User: The target is a eukaryotic protein containing a pyrroline-5-carboxylate reductase dimerisation domain, and the design is a minibinder.

Target: MTFGKIFDEIKQTLLNPEHPDKYKLEMHRVMLNSACAYGLGICAIDVEPDSSKLSPLLRTLLSSMAKLEYVPETQMDAACAIGGSGLAFAYYFINAMADGAFKVGLSRQMALKFAAKTVQSAAQSLLETGKHPGELRDSVCSPKGPAIYGIHVLDKADVASGITAAIEAAHKRAQELCAR

Starting binder: GRKPPIILEIKIGIISPSYFDLDIKMLYDEEDDEMSEEEKKQILKAIKLIAKIIQEYLKKIKEDGKLIIKYDSDTNEITVIDKNGNIKIYKVN

Structure prediction before any mutation:
């Protein structure tokens, strides 16, 4: 998709010959993840939301669906990889945690509920405290305790590398689809 | 003539069900101060309806696609065009 084609369509369709110099044009690139349907998502926009570059009318439109976050145009594809495709990876992780909880004795229904709540708790506490996730992780690990033993299993399975690679793969695939 | 004060187009490009790429263009009359309070209320109603239309679309999308939403404050109508060219028109009341 090219801005030149979009701009020409707007100019040809919307400009009134009677009033050709009257209109001003405001343009934005925006990314919404699917959680925005529930008011829980990410809205990345190519200008600072609190600046005069975003009209109050468009700010009202976008803010009704999500909290606005500035992302430069050049980084929008990276934002989509983490905020969009990353949502699928988060569901994947929640499902795996739920299977683990089921294996150790929770009902399937409770395993899913607790897995989702645990991930939510981690995300919310990080955002509310502003602390680094490594620090927060250490704060819930005791010497010789079950958490650090579980972390060791994850480290041996290269889970961290897998997650990083998944984000890179999603980013690359999105670029391939846009390039044709 | 002084019409219309706002023309809005939103093109939604959907690469996957997980995220939506919006290209927003708004043409507006730089003499906003002439707009009546009634006109401002009608435009705000239209904007809120457009947001709801987008959110409902996000809930239902299951495949790649695109959507075009157009609004002209003079007609006070929202036109929605899907990837197959089907057109729905919403009147703002």
């Amino acid at each position: 998709m090219t801005f030149g084609k979009i701009f020409d369509e707007i100019k040809q369709t919307l400009l009134n010959p009677e009033h050709p110099d009257k209109y001003k044009l405001e343009m934005h690139r925006v990314m919404l993840n699917s959680a925005c349907a529930y008011g829980l998502g990410i809205c990345a926009i190519d200008v600072e939301p609190d600046s005069s570059k975003l009209s109050p009318l468009l700010r009202t439109l976008l803010s009704s669906m999500a909290k606005l976050e500035y992302v430069p145009e050049t980084q929008m594809d990276a934002a989509c990889a983490i905020g969009g495709s990353g949502l699928a990876f988060a569901y994947y992780f929640i499902n795996a945690m739920a299977d683990g909880a089921f294996k150790v004795g929770l009902s399937r229904q409770m395993a899913l509920k607790f897995a989702a709540k645990t991930v939510q708790s981690a995300a919310q506490s990080l955002l509310e405290t502003g602390k680094h996730p490594g620090e927060l992780r250490d704060s819930v690990c005791s010497p010789k305790g079950p958490a650090i033993y579980g972390i060791h299993v994850l480290d041996k399975a290269d889970v961290a590398s897998g997650i990083t690679a998944a984000i890179e793969a999603a980013h690359k695939r999105a670029q391939e689809l846009c390039a044709r | 003539g002084r019409k219309p004060p706002i023309i809005l187009e939103i093109k939604i490009g959907i690469i996957s069900p997980s995220y939506f790429d919006l290209d927003i263009k708004m043409l507006y009359d730089e003499e906003d101060d002439e707009m009546s309070e009634e006109e401002k209320k009608q435009i705000l109603k239209a904007i809120k309806l457009i947001a709801k239309i987008i959110q409902e679309y996000l809930k239902k999308i299951k495949e790649d696609g695109k959507l075009i939403i157009k609004y002209d404050s003079d007609t006070n109508e929202i036109t929605v065009i899907d990837k197959n060219g089907n057109i729905k028109i919403y009147k703002v009341n």

Where do they meet?

Advisor: The binder's second strand pairs with the target strand running from Lys24 to Asn33, while its first helix lies against target Leu57, Leu61 and Met65. All structures and binding changes here are computed predictions, not observations. Each variant is compared with the template, the best design so far.

User: What does Ile24→Glu/Lys25→Arg do to the binder?

Advisor: It is expected to hurt badly, and the binder docks differently. Ile24 pairs with target His28 and rests against Leu58 and Leu62; Glu24 reaches only Pro56. Arg25 loses the lysine's contacts with target Ile10 and Met27. A charge facing leucines is a plausible cause. The template stays.

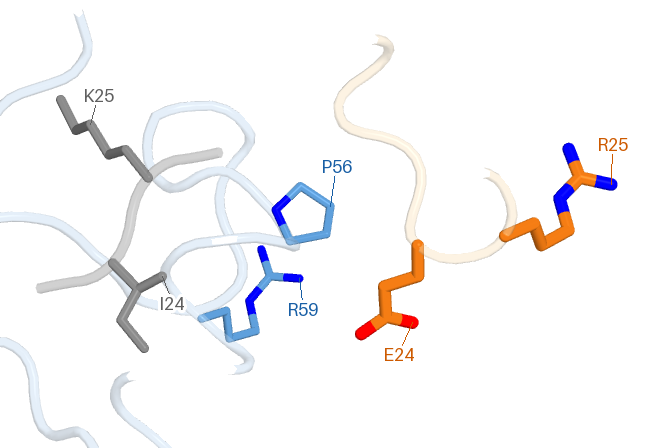
Ile24→Glu/Lys25→Arg near target Pro56 and Arg59, with the old binder overlaid on the new pose (old side chains gray, new orange, target blue). Throughout, dashed lines are the polar contacts of just the one model drawn; some don't hold up in repeat predictions, and the text doesn't count them.

User: And Tyr28→Lys/Ile47→Leu?

Advisor: The predicted effect is neutral, so neither is kept. Lys28 loses the ring's packing against target Lys24 but retains the backbone pairing. In the helix, Leu47 covers target Leu57 and Leu61 as isoleucine does.

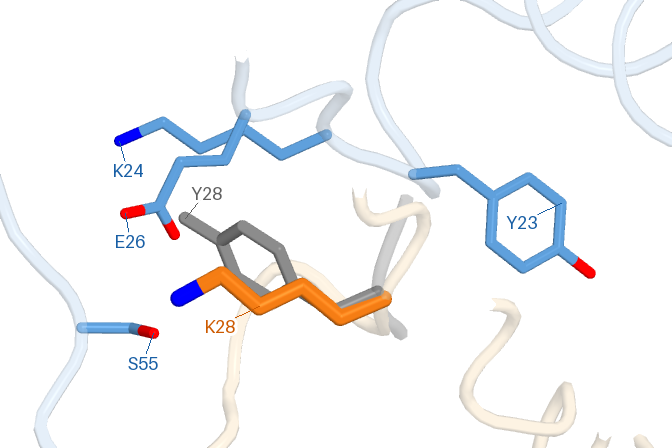
Tyr28→Lys beside target Lys24 and Glu26.

User: What about Pro4→Leu/Leu27→Glu?

Advisor: This is predicted to be tolerated, leaving the template unchanged. Loop residue 4 trades a backbone hydrogen bond to target Tyr23 for packing against His19 and Tyr23. Glu27 still touches target Leu14 and Leu25, perhaps through its nonpolar stem, and adds Tyr23.

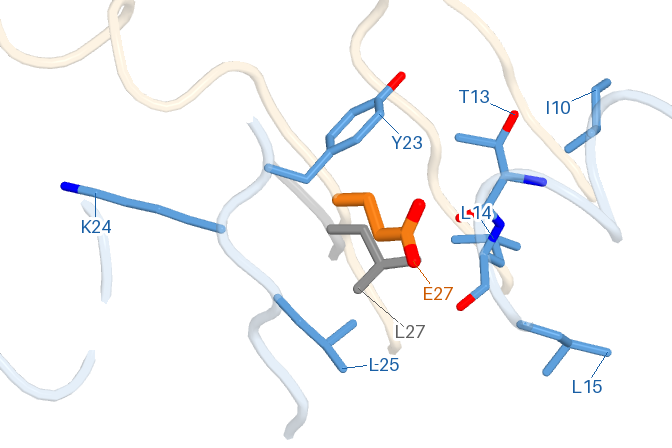
Leu27→Glu among target Leu14, Tyr23 and Leu25.

User: How does Asp23→His/Lys25→Val fare?

Advisor: About the same in the model, and it is set aside. On the pairing strand, His23 leans on target Arg29, which aspartate only grazes. Val25 keeps target Met27 and exchanges Ile10 for Phe7, suggesting that this position needs no charge.

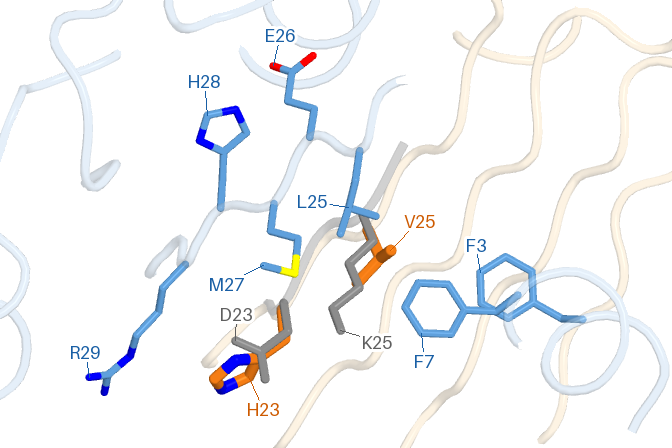
Asp23→His/Lys25→Val near target Phe7, Met27 and Arg29.

User: And Ile14→Gly/Lys25→Arg?

Advisor: The modelled interface improves, and this becomes the template. Arg25 lies against target Phe7 and Met27 instead of Ile10 and Met27, and arginine's flat, charged tip can suit an aromatic ring. Residue 14, in the first strand, has no lasting target contact either way, so neither substitution can be credited alone. Arginine's presence here also points to Glu24 as the earlier problem.

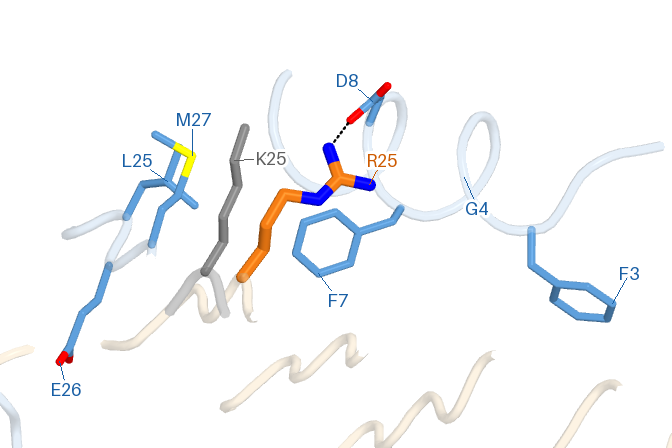
Lys25→Arg beside target Phe7 and Met27.

User: What happens with Leu8→Phe/Lys70→Phe?

Advisor: Predicted binding hardly changes, so the template stands. In the first strand, Phe8 reaches target Leu58 and Leu61, where leucine only brushes Leu58. In the third, residue 70 moves from target Phe3 to Ile10. Binder Ile6, Ile7 and Ile15 lose contacts, possibly offsetting the gains.

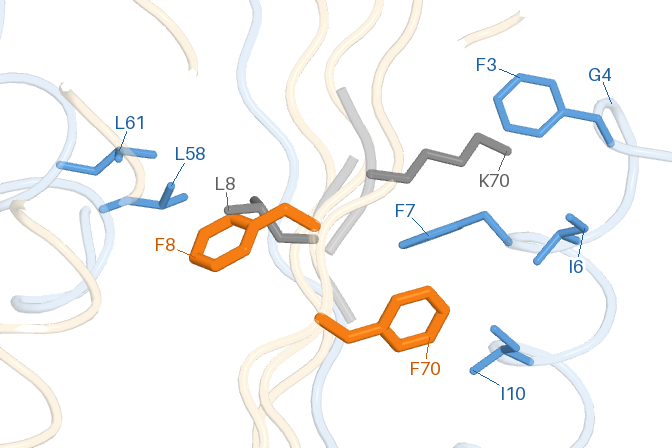
Leu8→Phe/Lys70→Phe with target Phe3, Ile10, Leu58 and Leu61.

User: And Leu27→Ile/Glu30→Ala?

Advisor: No real change is expected, and neither carries forward. Ile27 keeps target Phe7 and Lys11, swapping Leu25 for Ile10 and Leu14. Loop residue Ala30 gives up a salt bridge to target Lys24 but gains backbone pairing with Lys22, which may compensate.

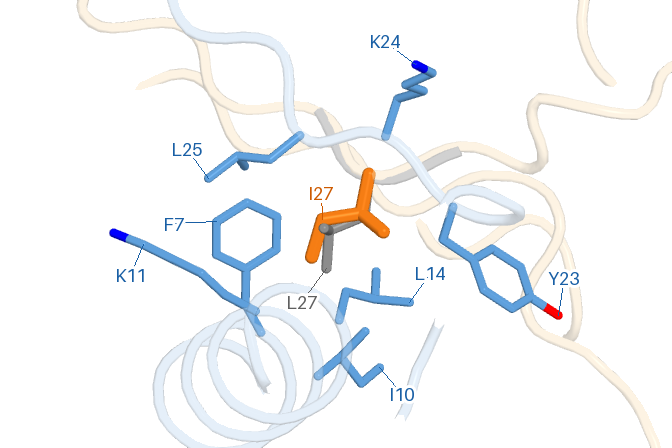
Leu27→Ile among target Phe7, Ile10, Lys11 and Leu14.

User: What of Arg25→Lys/Glu31→Lys?

Advisor: The variant is predicted to match the template, which stays. Lys25 touches target Phe7 and Met27 as arginine does, so arginine itself seems dispensable. Loop residue 31 goes from no stable contact to skimming target Asp21.

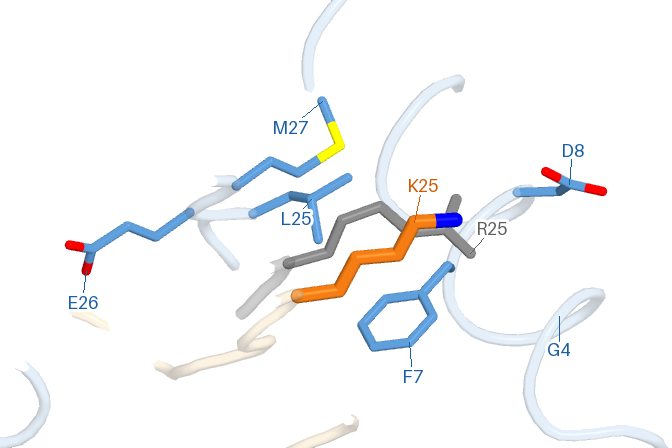
Arg25→Lys near target Phe7 and Met27.

User: And Arg25→Lys/Tyr28→His?

Advisor: The predicted effect is negligible, so the template remains. Lys25 again preserves arginine's contacts. His28 retains tyrosine's pairing and packing with target Lys24 and adds a hydrogen bond to Glu26, while binder Asp29 loses its salt bridge to target Lys22.

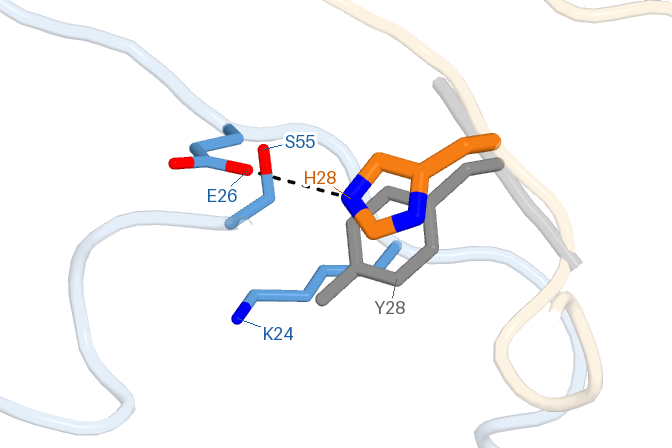
Tyr28→His beside target Lys24 and Glu26.

User: How about Ser18→Val/Phe20→Glu?

Advisor: It is predicted to be tolerated, but is not adopted. Val18 loses serine's pairing with target Ser34 and its contact with Gly84. Glu20 no longer rests on Ser34, yet still pairs with target Leu32. This end of the strand appears forgiving.

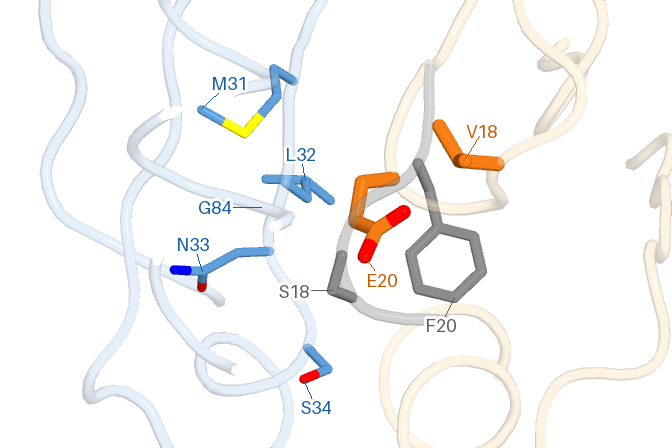
Ser18→Val/Phe20→Glu near target Leu32, Ser34 and Gly84, with the old binder overlaid on the new pose.

User: And Ile15→Val/Tyr19→Val?

Advisor: The modelled interface holds level, leaving the same template. Loop residue Val15 keeps target Leu177 but loses Ala174. Val19 still meets target Met31, Cys80 and Gly84, so the ring seems unnecessary there.

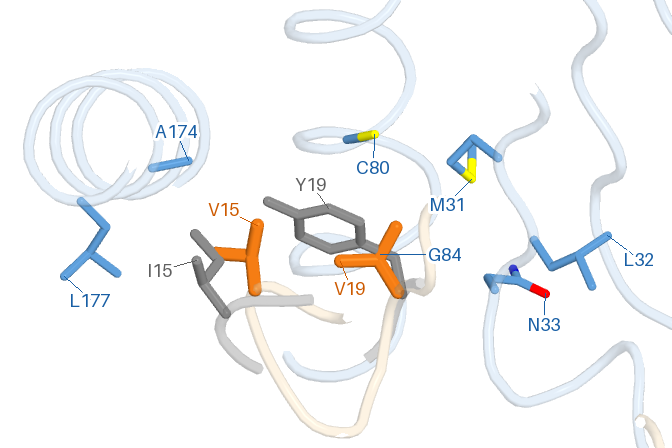
Ile15→Val/Tyr19→Val with target Met31, Cys80, Gly84 and Leu177.

User: What does Asp23→Glu/Glu31→Gln do?

Advisor: Little is expected to change, and the template stays. Asp23 grazes target His28 and Arg29, and Glu23 only His28. Residue 31 has no sustained contact in either form, so little is at stake.

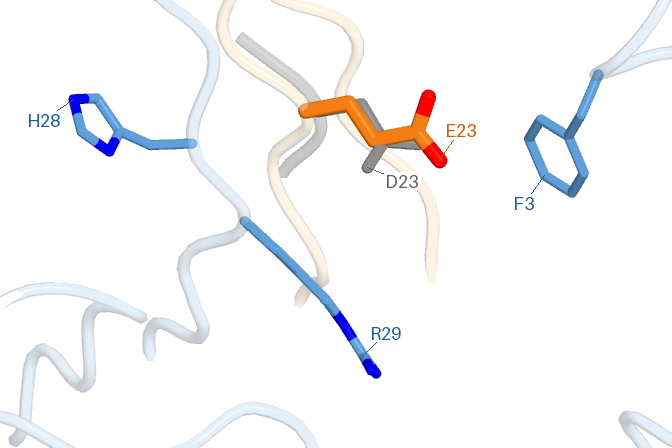
Asp23→Glu near target His28 and Arg29.

User: And Leu22→Tyr/Met26→Glu?

Advisor: This is expected to be a much weaker binder, with a shifted pose, and is dropped. Tyr22 still touches target Val30 but loses leucine's backbone pairing there and its contact with Leu32. Met26 pairs with target Glu26 and rests on Leu58; its replacement loses both and brings like charges together. Repulsion, bulk or both may disrupt the strand.

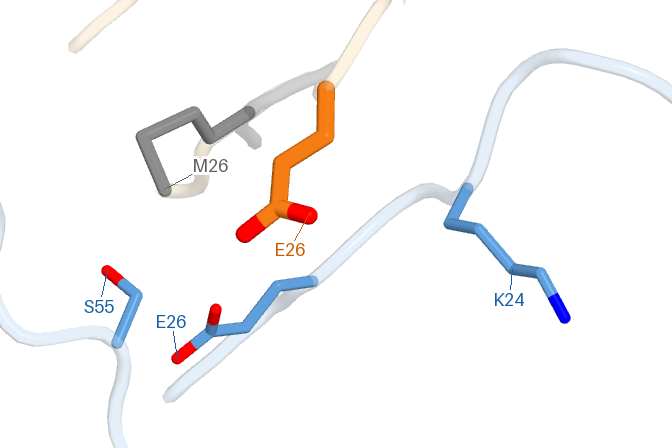
Met26→Glu near target Lys24 and Glu26, with the old binder overlaid on the new pose.

User: What about Ile10→Tyr/Phe20→Tyr?

Advisor: The modelled interface deteriorates sharply, so the template is retained. In the first strand, Tyr10 loses isoleucine's faint contact with target Leu61. Tyr20 keeps its pairing with target Leu32 and extends its packing from Ser34 to Leu32 and Asn33. These contacts don't explain the drop, though Tyr10 might crowd the binder's own core.

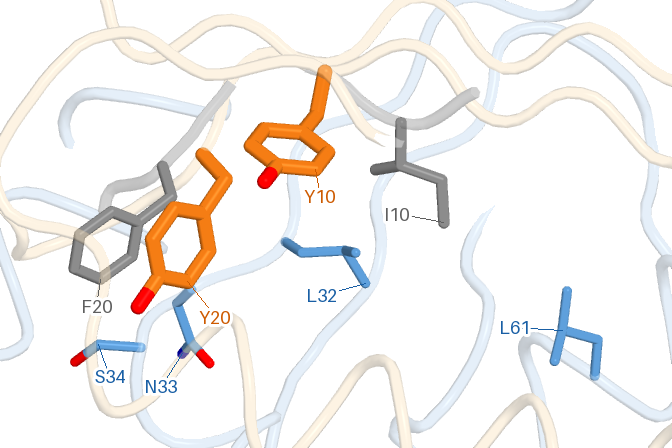
Ile10→Tyr/Phe20→Tyr with target Leu32, Asn33, Ser34 and Leu61.

User: And Ile7→Leu/Asp21→Leu?

Advisor: The predicted effect is positive, making this the template. In the first strand, Leu7 contacts target Phe3, Ile6 and Phe7, where isoleucine meets Phe7 and Ile10. Leu21 replaces a salt bridge to target Arg29 with packing against Arg29 and Met31, while binder Asp23 now bridges to that arginine. Better nonpolar coverage may explain the gain, though either substitution could be responsible.

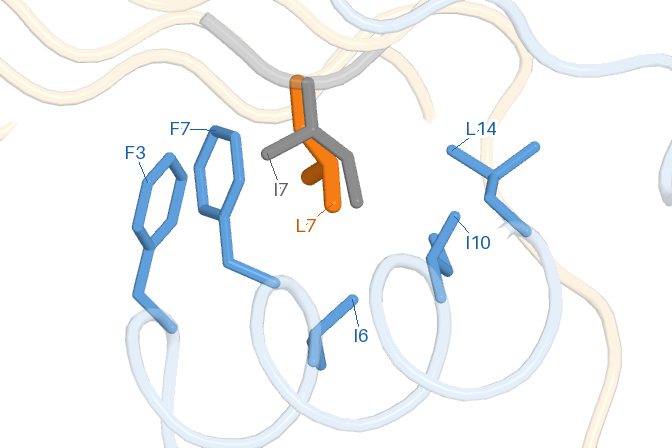
Ile7→Leu among target Phe3, Ile6, Phe7 and Ile10.

User: Which design is best overall?

Advisor: The one carrying Ile7→Leu/Ile14→Gly/Asp21→Leu/Lys25→Arg. It is expected to be a stronger binder than the starting design, and its interface is modelled with confidence.

Final binder: GRKPPILLEIKIGGISPSYFLLDIRMLYDEEDDEMSEEEKKQILKAIKLIAKIIQEYLKKIKEDGKLIIKYDSDTNEITVIDKNGNIKIYKVN

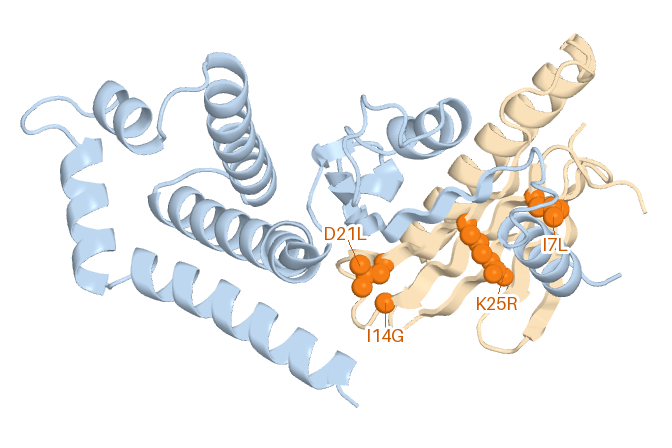
The final complex, with the target pale blue, the binder pale orange and the substituted side chains as orange spheres.

User: What does this target want from a binder?

Advisor: The predictions favor an intact paired strand with a nonpolar middle: binder Leu22 against target Leu32, Ile24 against Leu58 and Leu62, and Met26 against Leu58. Nonpolar helix residues 43, 47, 50 and 54 cover target Leu57, Leu61 and Met65. Leucines at binder positions 7 and 21 are favored together, as is Gly14 with Arg25, although position 25 accepts other side chains that reach target Phe7 and Met27. Binder positions 19, 23, 27, 28 and 31 have latitude.

The predictions argue against acidic residues at binder positions 24 and 26, and tyrosine at 10, 20 or 22, with the caution that each appears only alongside another substitution.